# A nanobody against a MarR-type protein

## The starting interface

The target is a MarR-type helix-turn-helix protein from Gammaproteobacteria, and the binder is a 120-residue nanobody.

Target sequence: MTSFAEIEKQLTAFSQRHPEYSLSEALLVRLIRMLDKLMADNAHQQLRKYGLSLSEYNTLTMLEGSEDGLTVSEVVALTGEKPSNITRVTDQLFAKGLLERRISAQDRRVWLLSLNEQGRALLKELLPDISNQLRSIFAGVEQSQRDTLETSLKLLLASVSKEVE

Starting design: QVQLQESGGGLVQAGGSLRLSCAASGSDLSEGSVGWYRQAPGKQRELLASIIMGVIPIYADSVKDRFTISRDNAKNTVYLQINSLKPEDTAVYYCNSNGRSDSGEYGSYWGQGTQVTVSS

Folding the sequences together gives this model.
Amino acid sequence: MTSFAEIEKQLTAFSQRHPEYSLSEALLVRLIRMLDKLMADNAHQQLRKYGLSLSEYNTLTMLEGSEDGLTVSEVVALTGEKPSNITRVTDQLFAKGLLERRISAQDRRVWLLSLNEQGRALLKELLPDISNQLRSIFAGVEQSQRDTLETSLKLLLASVSKEVE
Amino acid sequence: QVQLQESGGGLVQAGGSLRLSCAASGSDLSEGSVGWYRQAPGKQRELLASIIMGVIPIYADSVKDRFTISRDNAKNTVYLQINSLKPEDTAVYYCNSNGRSDSGEYGSYWGQGTQVTVSS
Repeated sequence: MTSFAEIEKQLTAFSQRHPEYSLSEALLVRLIRMLDKLMADNAHQQLRKYGLSLSEYNTLTMLEGSEDGLTVSEVVALTGEKPSNITRVTDQLFAKGLLERRISAQDRRVWLLSLNEQGRALLKELLPDISNQLRSIFAGVEQSQRDTLETSLKLLLASVSKEVE
Repeated sequence: QVQLQESGGGLVQAGGSLRLSCAASGSDLSEGSVGWYRQAPGKQRELLASIIMGVIPIYADSVKDRFTISRDNAKNTVYLQINSLKPEDTAVYYCNSNGRSDSGEYGSYWGQGTQVTVSS
């Protein structure tokens, strides 16, 4: 019996006493939260070999996705992490010798961050391990199911984003 | 002030080997990242090998069967063993260190380079 099976049993019993309870939606919210935690835990395990935290890895991937570099504010927006955590993470990545920075040509008060060549080399080295692990996690979910899941998650994301404005 | 000094280059016959050294002052090479690069005349500088955070070796695909990066923390020195040398390996070899200096500043530092010449 999985830990979600126990949660499902408890919430089903709760819904029987409370007919207004949105059981289907509540179960989906619990699944999303459990998947988020478990995927983060798995990513931390994979990243230990490379001496990186998940926040450091996510920061590196966002920076590598940008052709011109990113400000700290843009990294905060793209990662969804607290600004103070991104400041700490970028300082740590600088100390590890993985980042470079330059003053923006458009605004000399703005610093743009990017990977240096060592950061790109580390990311290239670790990406096959991360990608292989993700393929293993999704191996039981066929491509058509993944496409439907992606569409549904994007609709939910748009809806929740509107509510929190 | 961070200073890097490469040594160990020279003239060698094809198939030979050399051990390049990069000694540092003003920075602890066991922290941050340290890399070996080469630049042939008229070509861009290319990354060959790195030690990241003092322990993670990474190699360019073109050299990973022939080159080995290592370090001696007691001497604050990083080495590149270059084996089975070919004429196309002829270049100036550079050491690069990225990270925090002894003064606390983050930076990227380069040595002067050491010439490797491989005769056929």

Numbering runs sequentially along each chain, without an antibody scheme. Structures are predicted, and the effect of each swap is inferred from the modelled interface, with nothing measured.

In CDR1, S33 hydrogen-bonds to the backbone of target K96 and G97. In CDR2, S50 hydrogen-bonds to target Q118, while I52, M53, I56 and I58 cover a patch that includes target Y50, L98 and L122. In CDR3, N98 rests on target G97 and Y106 on target F94 and A95. Framework residues Y37 and L47 meet target E117.

Each variant is built on the parent sequence, the best design up to that point. Residues belong to the binder unless labelled as the target's.

## The loops around target A95, G97 and Q118

Here G32→A, S50→Q and N98→D sharply lower predicted binding. The variant has no reliable pose. A longer residue at 50 may not reproduce serine's hydrogen bond to target Q118, and aspartate brings a charge toward target G97, but the effects cannot be separated.

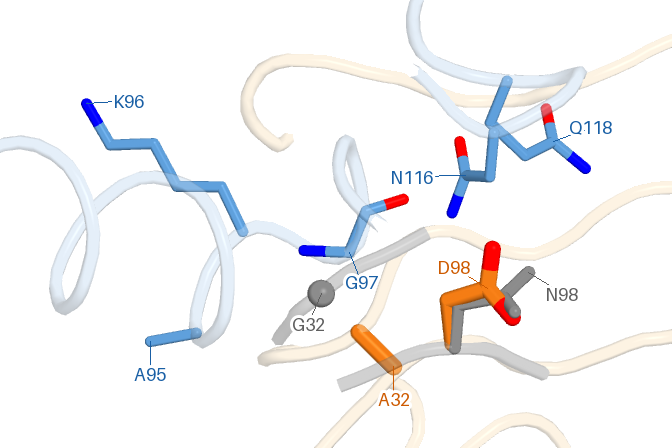
N98→D and G32→A overlaid on the parent pose near target A95, G97 and Q118, with old side chains gray, new ones orange and target residues blue. The close-ups each come from a single predicted structure, whose polar contacts are dashed; the text follows the consensus of the predictions, so the two can differ.

In the presence of S33→V, G35→A and S50→D, modelled binding appears greatly diminished. No placement is convincing. In the parent, all three positions lie near target Q118, so added bulk, added charge or the lost serine hydroxyls could each matter.

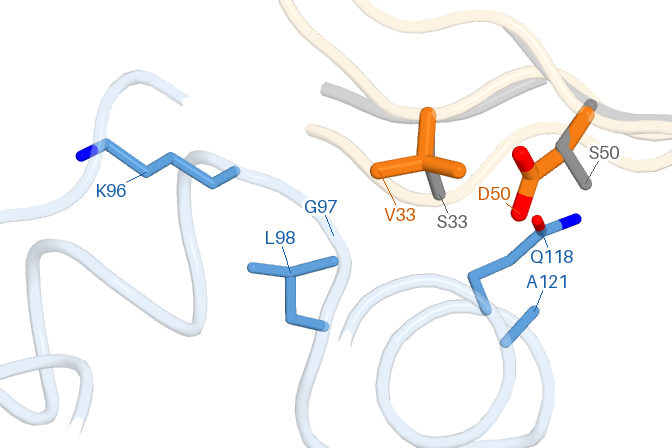
S33→V and S50→D overlaid on the parent pose by target K96, G97 and Q118.

Binding is evaluated for S33→D, R100→K and Y106→L, which are predicted to hurt it badly. The pose becomes uncertain. R100 only grazes target A95, so likelier causes are the charge placed beside target G97 and the ring removed from target F94.

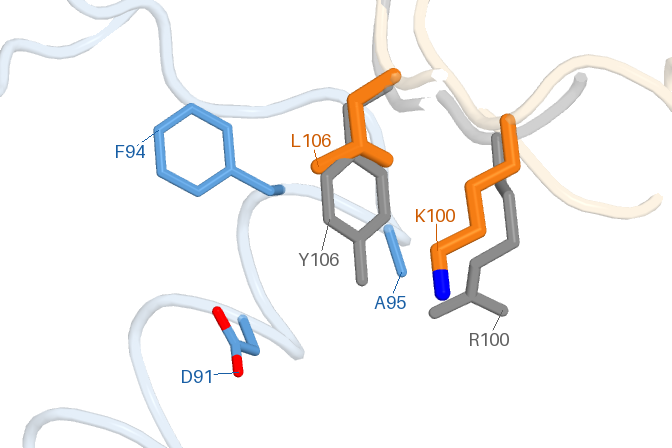
Y106→L and R100→K overlaid on the parent pose near target F94 and A95.

S33→Q, N96→F and N98→D leave the predicted hold on the target much looser than the parent's. The model cannot place this variant with confidence. Glutamine may be too long to nestle against target G97, and phenylalanine adds bulk where N96 skims target Q118.

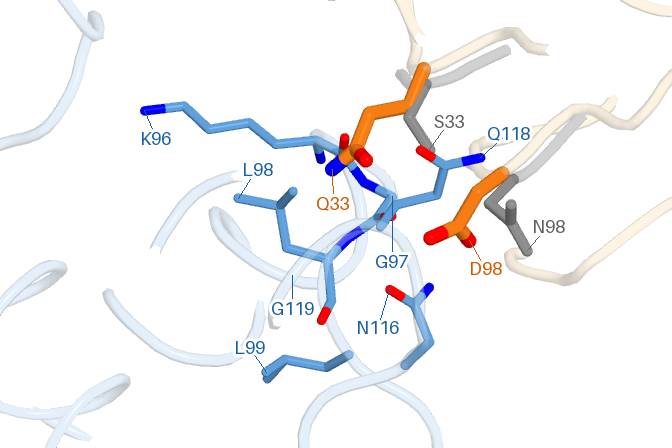
S33→Q and N98→D overlaid on the parent pose near target G97, N116 and Q118.

Here L29→F, R100→E and E105→D cut predicted binding steeply. No dependable pose emerges. L29 and E105 make no lasting target contact and R100 very little, so the contacts do not explain the loss.

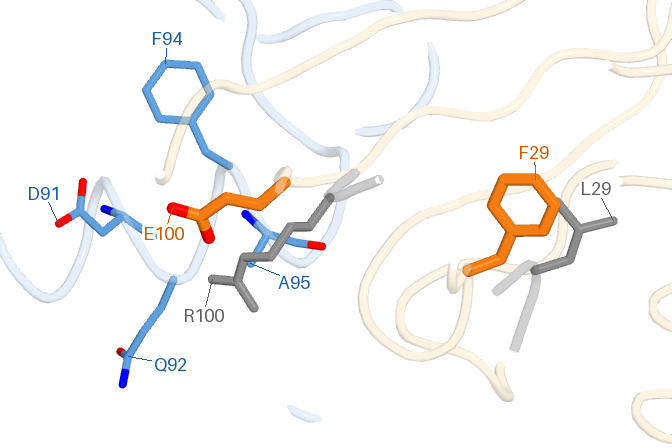
R100→E and L29→F overlaid on the parent pose near target D91, F94 and A95.

## CDR2 and the neighbouring loops

With I52→S and M53→Y, predicted binding appears essentially unaffected, and the parent sequence stays. S52 gives up isoleucine's packing on target L98, Q118 and L122 but hydrogen-bonds to the target K96 backbone. Y53 makes lighter contact than methionine did. Y37 replaces S50 in bonding to target Q118, and V55 picks up target K96 and L122, so gains plausibly offset losses.

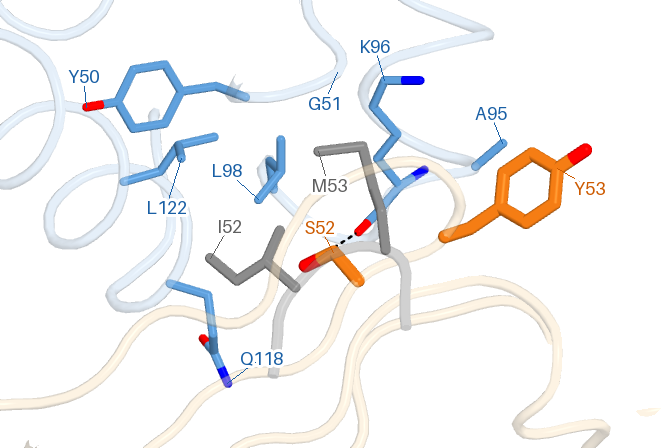
I52→S and M53→Y among target Y50, K96, L98 and L122.

G35→D, I56→F and N96→S, evaluated together, hurt computed binding severely. The binder has no well-defined position. Aspartate puts a charged side chain near target Q118 where there was none, and phenylalanine may fit target Y50 less well than isoleucine does.

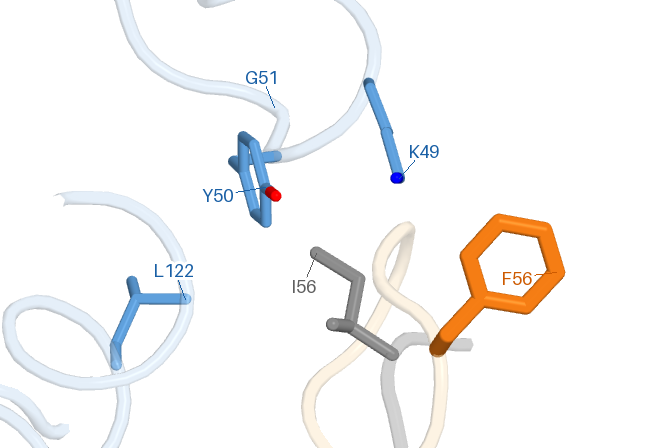
I56→F overlaid on the parent pose beside target K49, Y50 and G51.

G32→S, I52→Y and G99→H leave the modelled hold looser. Y52 packs on target Y50, K96, L98 and L122 and hydrogen-bonds to the target Y50 backbone. However, S33 loses its bond to target G97, S50 loses its bond to target Q118, and H99 lacks glycine's light contacts. A well-packed ring may come at its neighbours' expense.

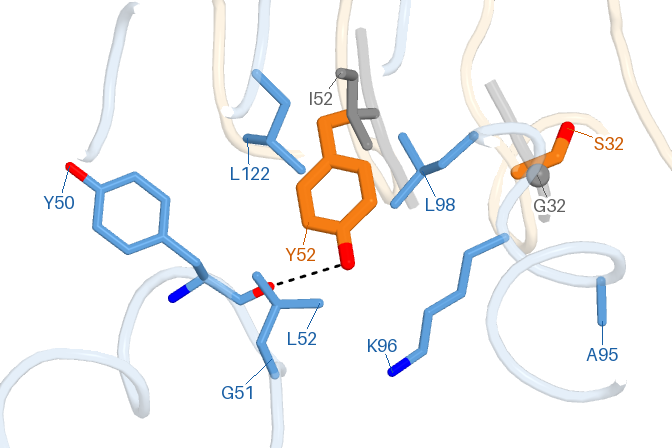
I52→Y and G32→S near target Y50, K96, L98 and L122.

Here G35→E, I52→A and Y106→K are predicted to lower binding drastically. No credible pose remains. Since a small residue at 52 is tolerated in the I52→S variant, suspicion falls more on the new charges near target Q118 and F94.

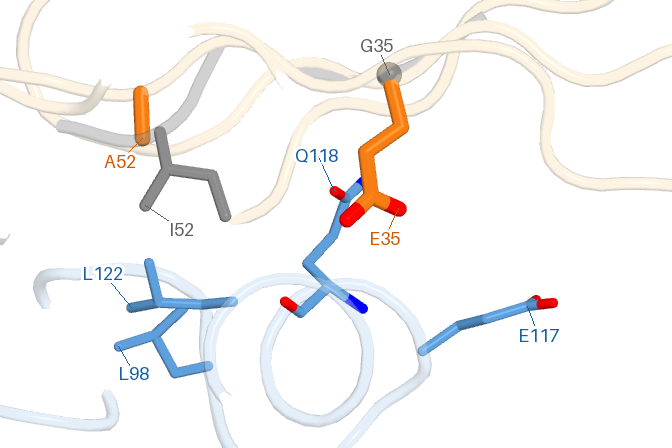
I52→A and G35→E overlaid on the parent pose by target L98, E117, Q118 and L122.

In the presence of G32→F, G35→D and Y106→D, binding appears far weaker in the model. The pose is again unresolved. Two glycines close to the target acquire side chains, and aspartate is a poor chemical substitute for a ring lying on target F94.

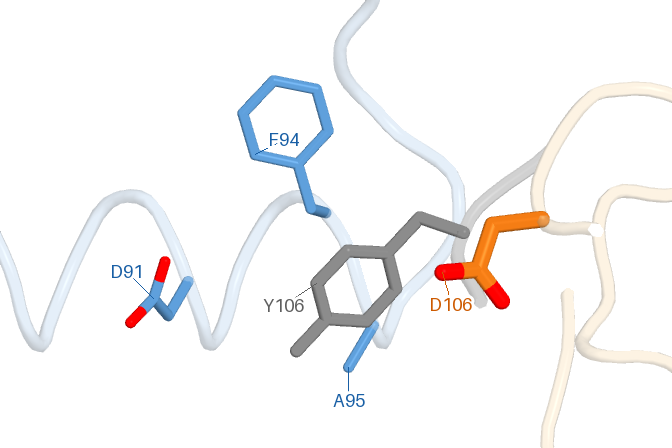
Y106→D overlaid on the parent pose near target D91, F94 and A95.

## The faces at target Y50, L122 and F94

Binding is evaluated for I56→P and I58→L, which help it in the prediction. L58 keeps isoleucine's contacts with target A121 and L122 and extends to target E125. P56 gives up packing on target Y50 and just brushes target K49. V55 takes over from I52 against target L122. Proline may steady the loop while leucine reaches further along the helix. Both swaps join the parent sequence.

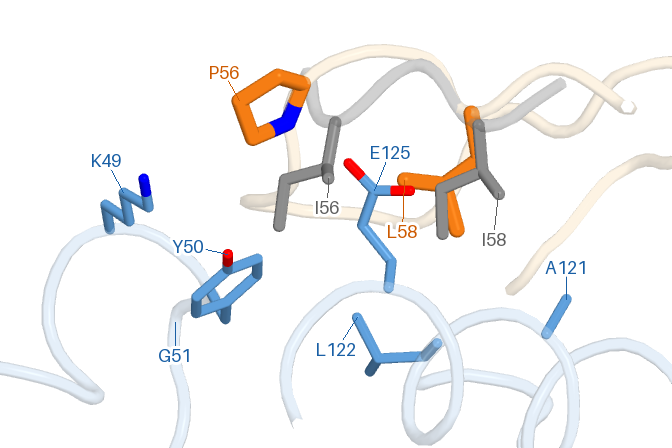
I58→L and I56→P beside target K49, Y50, L122 and E125.

V55→T and P56→T loosen the predicted hold relative to this new parent. T55 still meets target Y50 but loses target L122, and T56 has no lasting contact. S33 now bonds to target Q118 in place of S50. Threonine resembles valine in shape, so its polar hydroxyl may be what suits this hydrophobic spot poorly.

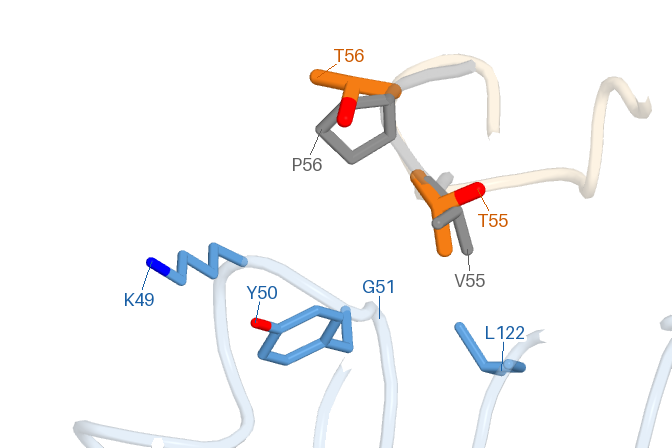
V55→T and P56→T near target K49, Y50 and L122.

Here E31→L, P57→K and R100→Y raise predicted binding. None of the replaced residues has a lasting target contact in the parent. Y100 now packs on target F94, L31 grazes target A95, and K57 stays clear. M53 also gains target A95, and P56 settles on target K49 and Y50. The aromatic pairing is an attractive explanation, though it is not isolated. All three swaps are carried forward.

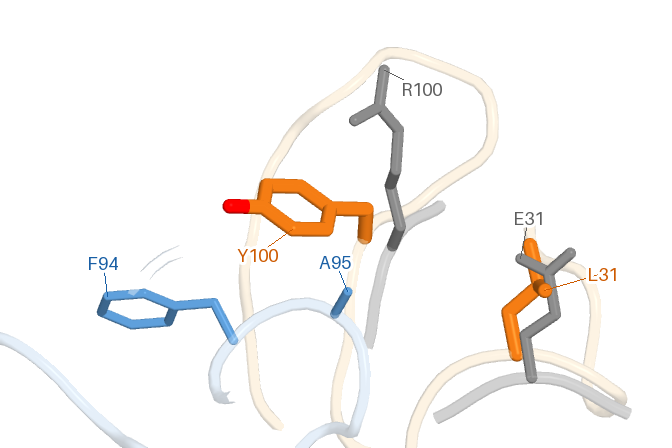
R100→Y and E31→L next to target F94 and A95.

With V55→R and Y100→I, predicted binding appears heavily diminished. The model finds no trustworthy pose. Arginine brings length and charge to valine's place against target Y50 and L122, while isoleucine removes the new ring from target F94. Either could be costly.

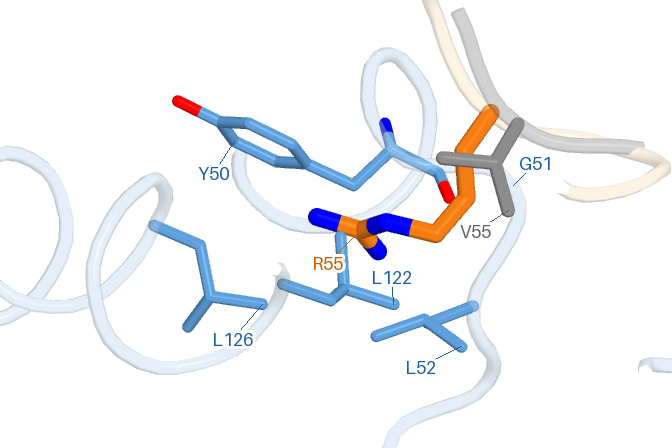
V55→R overlaid on the parent pose by target Y50, L122 and L126.

## The target backbone from A95 to L99

G32→S and G54→R, assessed as a pair, greatly hurt modelled binding. Placement becomes unreliable. In the current parent, G32 forms a backbone hydrogen bond with target A95, and G54 lies lightly against target Y50 and G51. Either glycine may permit a loop shape that other residues disfavor.

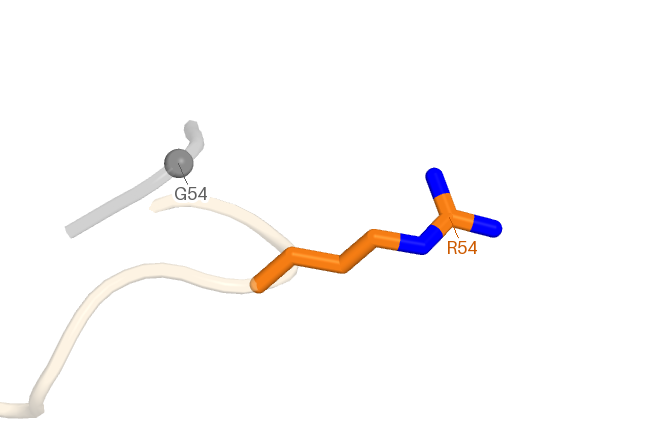
G54→R overlaid on the parent pose, with no target residue near enough to be drawn.

S33→Y, S50→K and Y106→I leave the predicted hold far looser. No pose is well supported. Large side chains replace the serines that bond to target G97 and Q118. Y106, which in this parent packs on target F94 and L99 and hydrogen-bonds to the latter's backbone, loses both ring and hydroxyl.

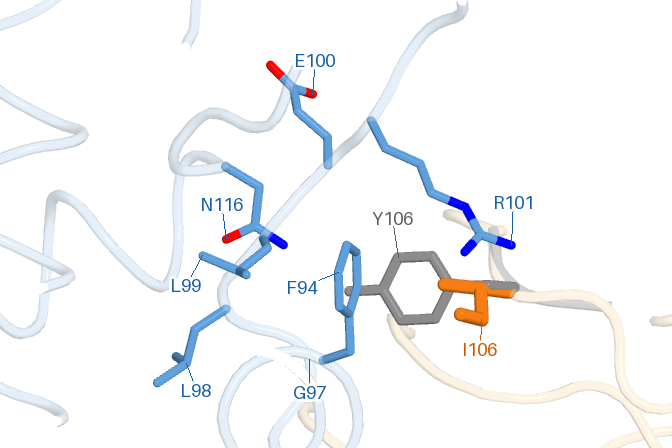
Y106→I overlaid on the parent pose near target F94, L99 and R101.

Here L58→V and Y106→V lower predicted binding by a wide margin. V58 touches target A121 instead of target L122 and E125. V106 keeps target F94 but loses both the packing and the hydrogen bond at target L99. Both valines seem too short for these sites.

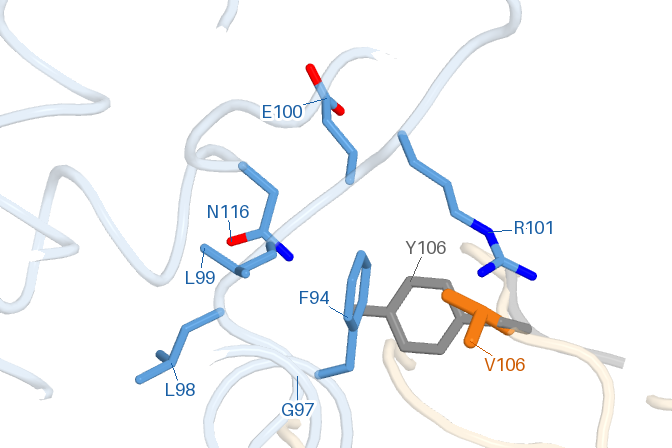
Y106→V beside target F94, L99 and R101.

In the presence of G32→A and Y106→F, computed binding appears much reduced. F106 stays on target F94 but loses target L99, suggesting that tyrosine's hydroxyl anchors it there. A32 loses the backbone bond to target A95, and S33 the one to target K96. New bonds to target Q118 from S33, V34 and N98 apparently do not compensate.

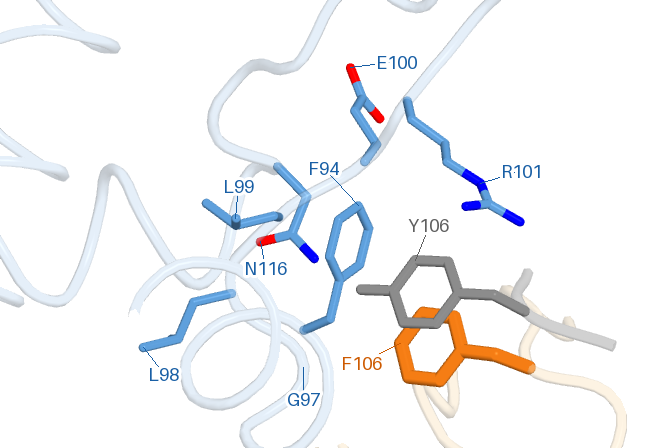
Y106→F beside target F94, L99 and R101.

## What the target wants

The best design carries E31→L, I56→P, P57→K, I58→L and R100→Y. Its predicted binding is far better than the starting design's, with moderate confidence in the interface.

Final design: QVQLQESGGGLVQAGGSLRLSCAASGSDLSLGSVGWYRQAPGKQRELLASIIMGVPKLYADSVKDRFTISRDNAKNTVYLQINSLKPEDTAVYYCNSNGYSDSGEYGSYWGQGTQVTVSS

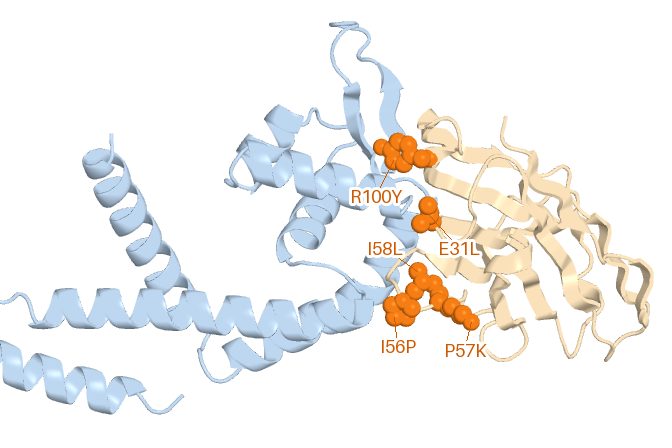
The final complex, with the target pale blue, the binder pale orange and side chains that differ from the start as orange spheres.

The predictions favor small residues along the target's A95–G97 backbone and near target Q118: G32, S33, G35 and S50. In CDR2 they favor hydrophobic cover, with V55 against target Y50 and L122, P56 on target K49 and Y50, and L58 reaching target L122 and E125. Positions 52 and 53 allow some exchange of packing for hydrogen bonding.

At target F94 they favor tyrosines at 100 and 106, the latter also bonding to the target L99 backbone. In the framework, Y37 hydrogen-bonds to target E117 and R45 forms a salt bridge with it, though neither position is varied.

The models argue against bulk or charge at 32, 33, 35 and 50, polar residues at 55, and any of the tested replacements for Y106. Because every variant combines swaps, these preferences are inferred from patterns across variants.